Designing a minibinder for a type II secretion system chaperone protein

Target chaperone sequence: MTQIYDASPKELAAMAQRYLRDGILSRATYCYERLMYLGCLRRTGYLRLALVYTKQGKDNAAERVLNRYRAIYKY

Starting binder sequence: MSKKEKIKKLLGEIVKILNKTPNNNIIKQLIIEALKSAGRLKIKPKEPISKKEFIELVIEMVYALKGMSKKAKKELIKLAKKFIKAVYK

The site is mostly helical. The target offers a largely nonpolar patch (L47, A50, L51, T54, A62, L66) bordered by arginines (R42, R43, R48, R70). The binder meets it with helix 2, helix 3 and the loop between them.

All structures and binding outcomes here are computed predictions, not measurements. Each trial mutates the baseline, meaning the best design so far, and only improvements are carried forward.

1. What's the binding verdict on Q29N/E60S? Result: Unfavorable, with weaker predicted binding. In helix 2, Q29 rests against target L66 and hydrogen-bonds to R70, while the shorter asparagine hardly reaches either. In helix 3, serine gives up the salt bridge from E60 to target R48. Either loss could contribute.

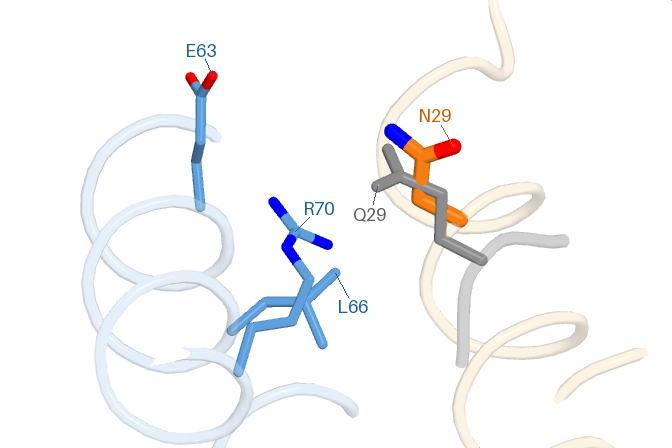
Q29N near target E63, L66 and R70, with the old side chain gray, the new one orange and target residues blue. Throughout, dashed lines are the polar contacts of just the one model drawn; the discussion ignores those that don't recur across predictions.

2. Does I26V/R40E raise binding? Result: It doesn't; predicted binding is about flat. In helix 2, valine keeps contact with target D59 and exchanges A62 for T54 and E63. Binder position 40 trades packing against target Y75 for a salt bridge to K74. These exchanges may roughly balance.

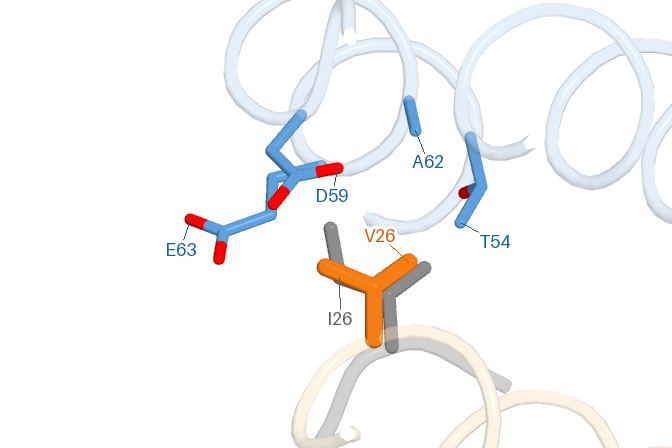
I26V beside target T54, D59, A62 and E63.

3. Is I43E/I49V bad news for binding? Result: No, the prediction is neither good nor bad. Binder I43, in helix 2, only grazes target Y75, so there seems little to lose. In the loop, the smaller V49 lets go of target R43 but still meets T44.

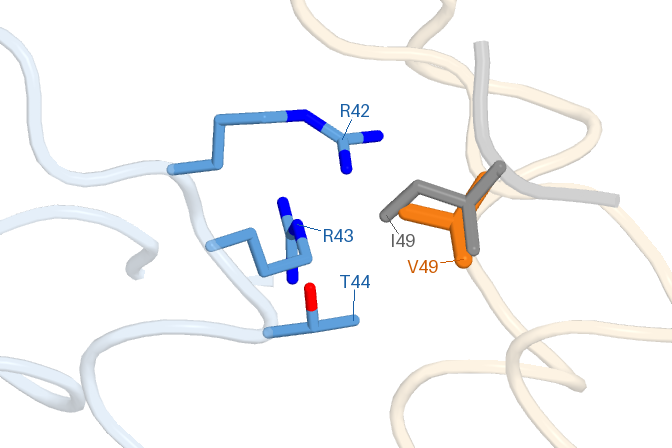
I49V with target R42, R43 and T44.

4. Would I27A/E47F be a gain or a loss for binding? Result: A large predicted loss. Alanine in helix 2 no longer reaches target T54. In the loop, phenylalanine drops the salt bridge to target R42 and the hydrogen bond to the R43 backbone. The binder also shifts, and its E53 and L57 lose contact with target T44. Neither mutation can be blamed alone.

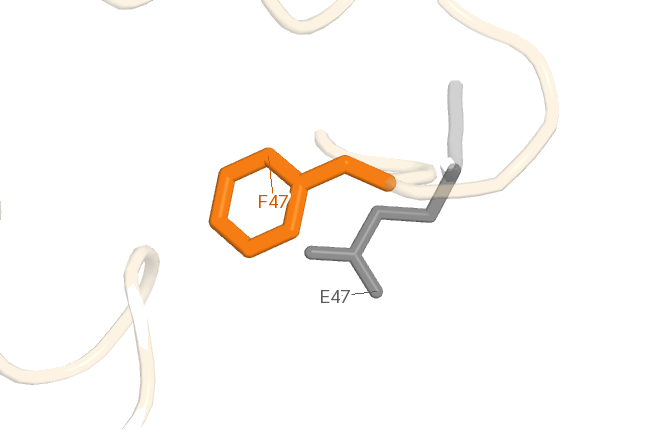
E47F, with the old binder laid onto the new pose.

5. True or false: I26V/L57H makes a weaker binder? Result: True, it is predicted to be far weaker. In helix 3, L57 nestles against target T44, L47 and R48, but the variant cannot be placed reliably on the target. Since I26V is tolerated in trial 2, the likelier cause is a polar histidine in a spot suited to leucine.

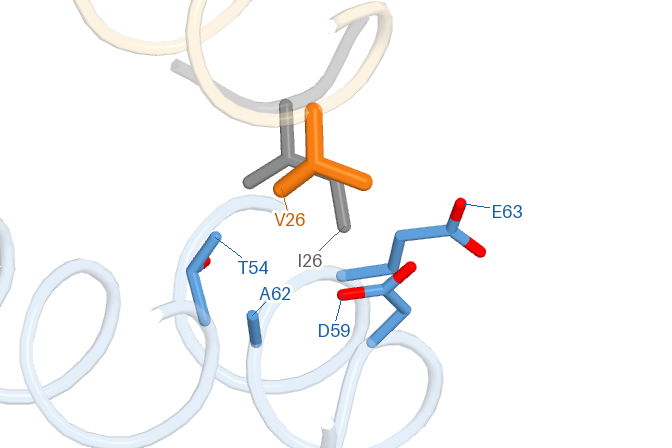
I26V and target residues T54, D59, A62 and E63.

6. Does the S37G/R40D variant hold the target more tightly? Result: Yes, as modelled, and both mutations join the baseline. In helix 2, glycine gives up serine's hydrogen bond to target R43, while position 40 leaves target Y75 to form a salt bridge with R43. Binder F54 also gains contact with target T44. The credit cannot be divided, and the flat outcome with R40E suggests that charge reversal alone is not enough.

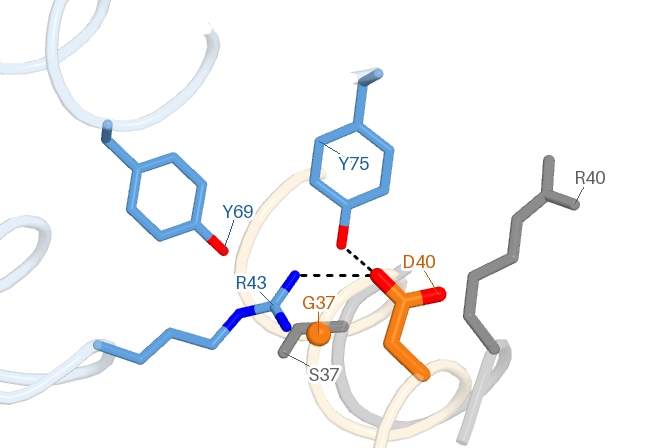
S37G/R40D near target R43, Y69 and Y75.

7. What's the binding verdict on I26V/I27F? Result: Unfavorable, with much weaker predicted binding. F27 reaches target A50 and L51 as well as T54, but V26 has only glancing contacts, and binder Q29 and E33 lose their packing against target L66 and Y69. The bulky ring may keep helix 2 from seating well.

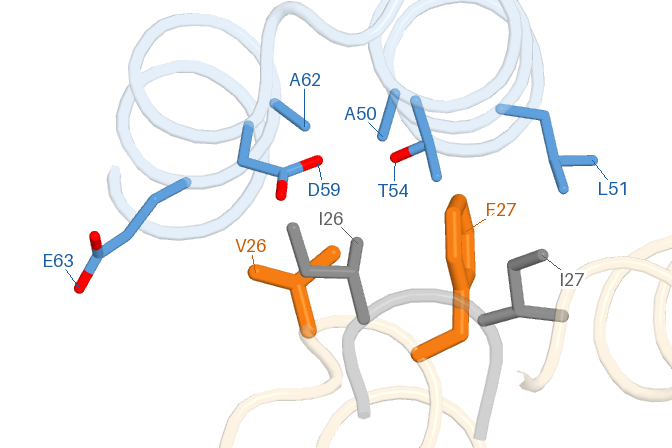
I26V/I27F among target A50, L51, T54, D59, A62 and E63.

8. Does E33D/E60G raise binding? Result: It doesn't; predicted binding falls sharply. In helix 2, D33 keeps the salt bridge to target R70 but no longer lies against Y69 and R70. G60 cannot pair with target R48, and glycine tends to destabilize helices. Both mutations may contribute.

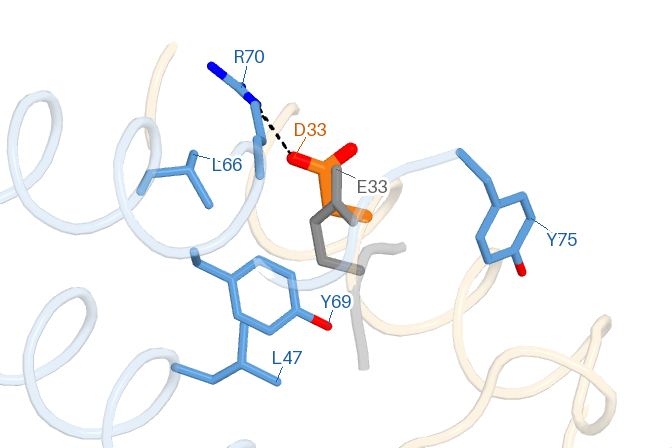
E33D with target L66, Y69 and R70.

9. Is K36Y/E47Y bad news for binding? Result: Yes, predicted binding weakens. In helix 2, K36 touches target Y75, while loop residue E47 meets target R42 and hydrogen-bonds to Y73 and the R43 backbone. Neither tyrosine makes a lasting contact. Together with trial 4, this hints that aromatic rings suit binder position 47 poorly.

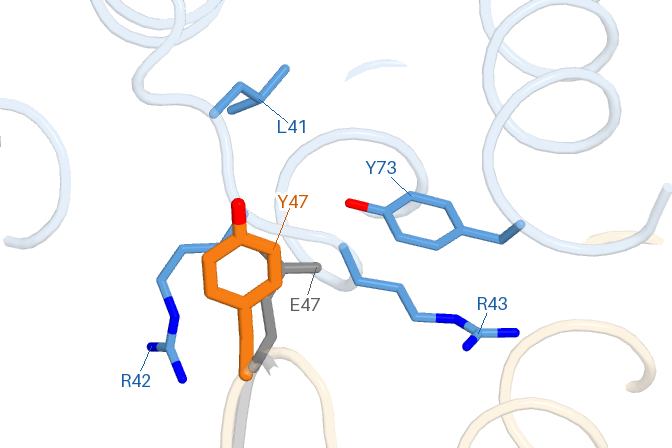
E47Y beside target R42, R43 and Y73.

10. Would E47D/L57I be a gain or a loss? Result: A predicted loss. Binder D47 preserves both hydrogen bonds, though its packing moves from target R42 to R43. Binder I57 retains target T44 and R48 but loses L47. Isoleucine branches closer to the backbone than leucine, so shape may matter here as well as hydrophobicity.

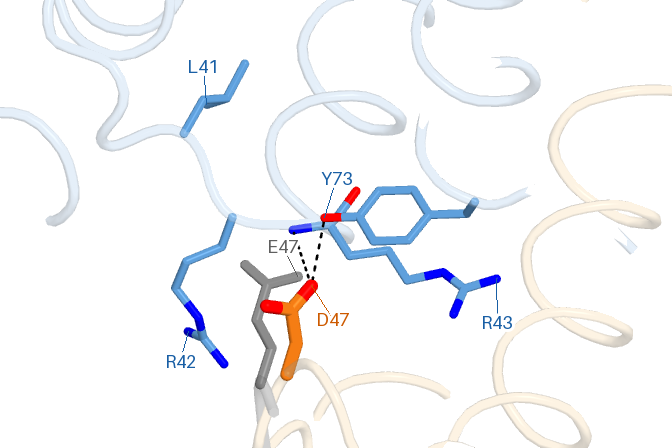
E47D beside target R42, R43 and Y73.

11. True or false: E47D/I49E makes a weaker binder? Result: False; predicted binding barely shifts. This time D47 holds none of the contacts with target R42, R43 and Y73, and binder position 49 loses target T44. The contacts do not explain why this costs so little, but these loop interactions appear dispensable.

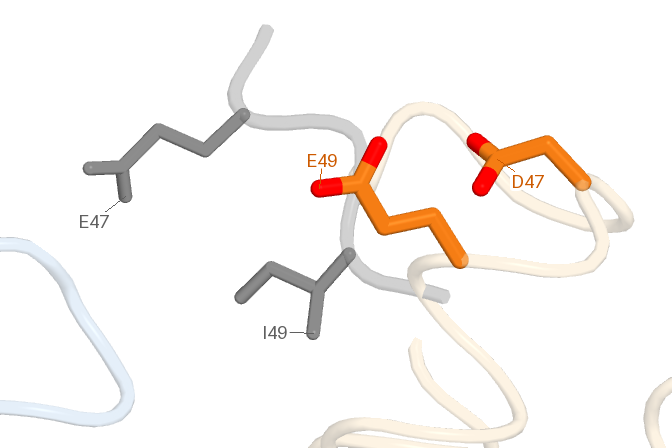
E47D/I49E, with the old binder superimposed on the new pose.

12. Does the E47K/E60D variant hold on more tightly? Result: Seemingly not; its modelled grip stays similar. Lysine sheds the contacts of binder E47, again suggesting that they are optional. D60, though shorter than glutamate, keeps the salt bridge to target R48 and adds one to R21, so either acid may serve.

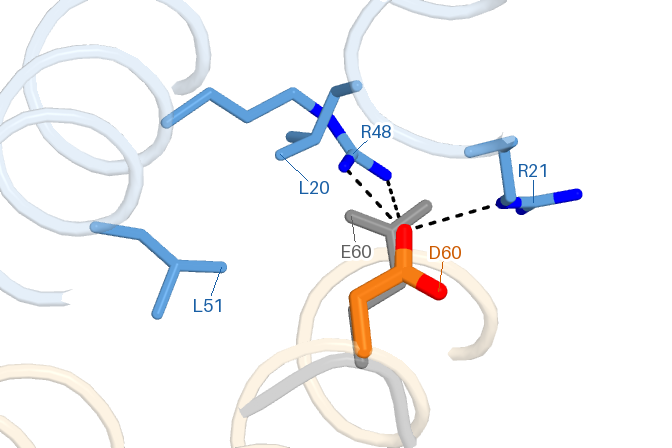
E60D near target L20, R21, R48 and L51.

13. What's the binding verdict on D40N/F54Y? Result: Indifferent, with no real predicted change. Neutral N40 loses the salt bridge to target R43 and settles against Y75. In helix 3, Y54 meets target T44 as phenylalanine does. The bridge formed in trial 6 therefore seems inessential.

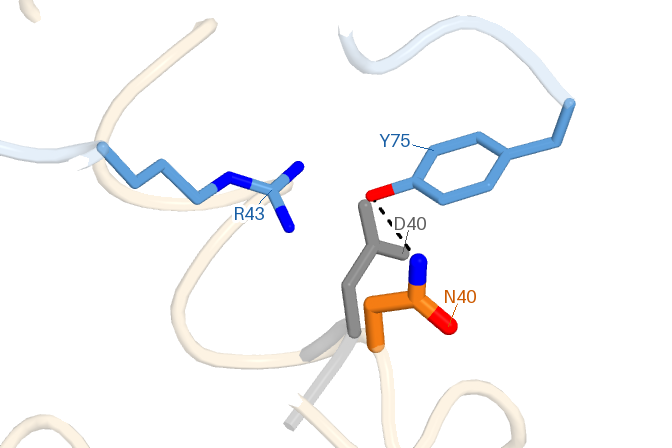
D40N with target R43 and Y75.

14. Does L41E/K42V raise binding? Result: It does in the prediction, and both mutations enter the baseline. Neither original helix 2 residue has a lasting target contact. E41 now lies against target R43 and forms a salt bridge with it, while binder D40 loses its packing there. The binder's loop also gains contacts with target R43 and Y73. V42 stays off the interface, so E41 is the more plausible contributor, though it is not tested alone.

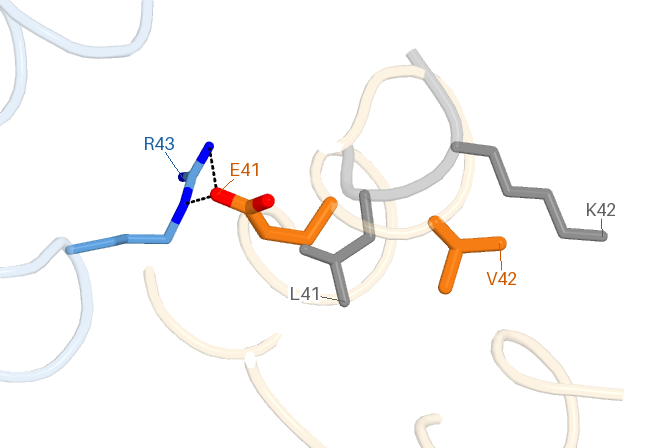
L41E/K42V with target R43.

15. Is E33Q/E41D bad news for binding? Result: Yes, weaker binding is expected. Q33 stays against target Y69 but loses R70, including the salt bridge. D41 keeps its charge yet no longer engages target R43, suggesting that this position needs glutamate's extra reach. The two effects are not separated.

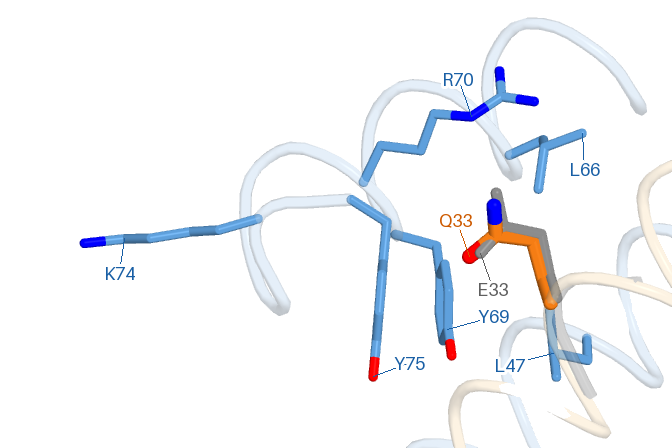
E33Q near target Y69, R70 and Y75.

16. Would E33L/E53R be a gain or a loss? Result: Neither one, as computed. L33 cannot form a salt bridge, but it covers target Y69, R70 and Y75. In helix 3, R53 loses the salt bridge to target R42 and the hydrogen bond to T44. New packing, including binder L30 against target L47 and binder M61 against target L51, may compensate.

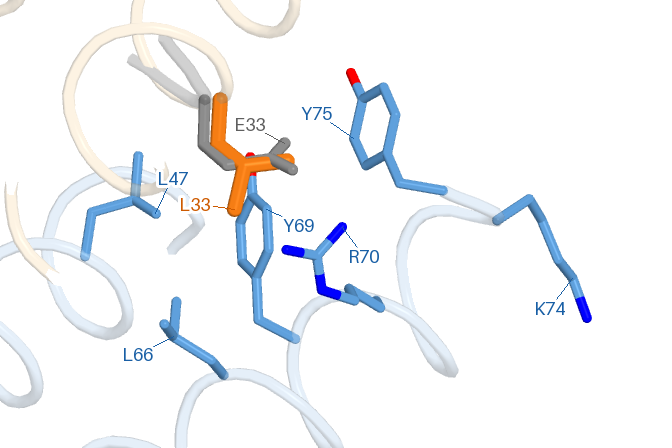
E33L near target Y69, R70 and Y75.

17. True or false: L30A/K46P makes a weaker binder? Result: True, predicted binding drops steeply. In helix 2, L30 sits among target A50, L51 and L66, whereas alanine only brushes the patch. Proline removes the loop contact between K46 and target Y73 and restricts the backbone. Lost hydrophobic burial is a likely cause, though proline may share the blame.

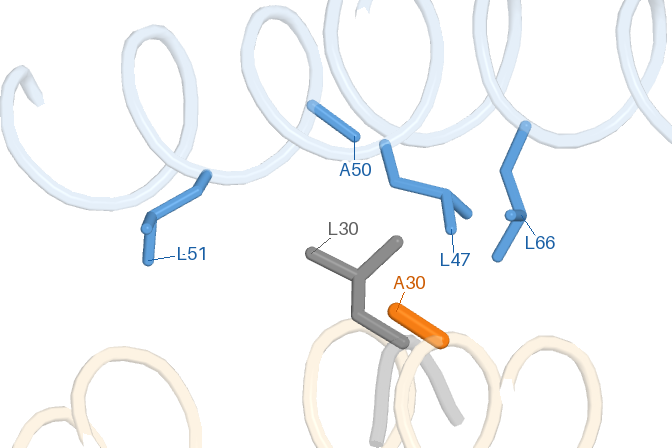
L30A among target L47, A50, L51 and L66.

18. Does the E33R/I49M variant hold on more tightly? Result: Seemingly not; its modelled grip loosens greatly. M49 preserves the loop's contacts with target R43 and T44. R33 still lies against target Y69 and R70 and adds a hydrogen bond to the Y75 backbone, but it brings a positive charge close to R70. Repulsion would explain why arginine fares poorly where neutral leucine is tolerated.

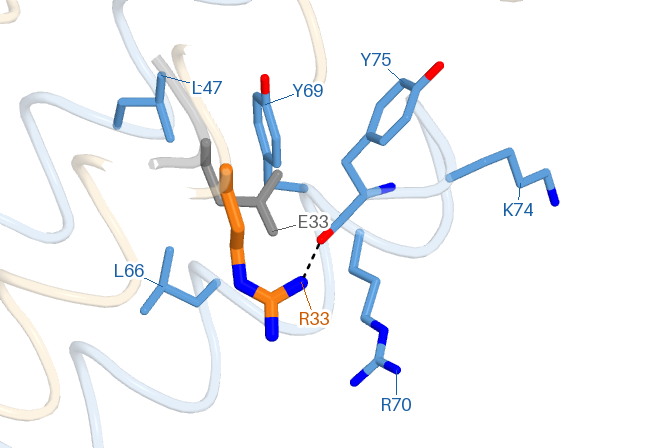
E33R near target Y69, R70 and Y75.

The best design carries S37G/R40D/L41E/K42V, from trials 6 and 14. It is predicted to bind far better than the start, with a confidently modelled interface.

Final binder sequence: MSKKEKIKKLLGEIVKILNKTPNNNIIKQLIIEALKGAGDEVIKPKEPISKKEFIELVIEMVYALKGMSKKAKKELIKLAKKFIKAVYK

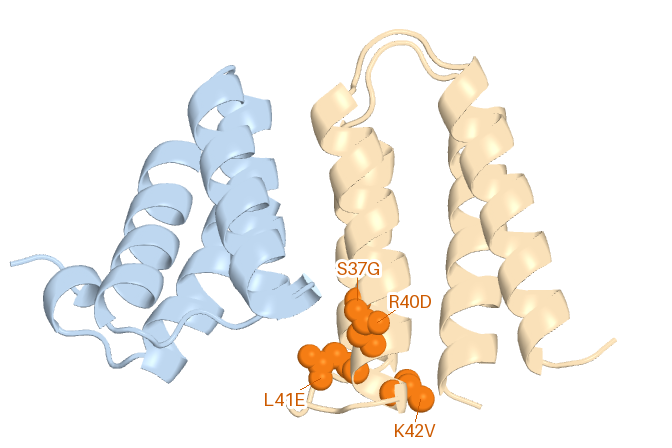
The whole final complex, with the target pale blue, the binder pale orange and side chains that differ from the start as orange spheres.

What does this target want? Because the mutations come in pairs, the preferences of single positions are inferences. The predictions favor well-fitted aliphatic side chains at the center: binder I26 and I27 near target T54, binder L30 against target A50, L51 and L66, and binder L57 against target T44, L47 and R48. Valine can be tolerated at binder position 26.

Around that center, the predictions favor acids that reach the target's arginines: glutamate at binder position 41 for R43, and glutamate or aspartate at 60 for R48. Binder position 33 seems to need packing against target Y69 and R70 without positive charge, which glutamate and leucine both provide. Binder positions 40, 47, 49 and 53 are more forgiving.

The predictions argue against alanine at binder position 27 or 30, aromatic rings at 27 or 47, histidine or isoleucine at 57, shorter side chains at 29, 33 or 41, small neutral residues at 60, and a positive charge facing target R70.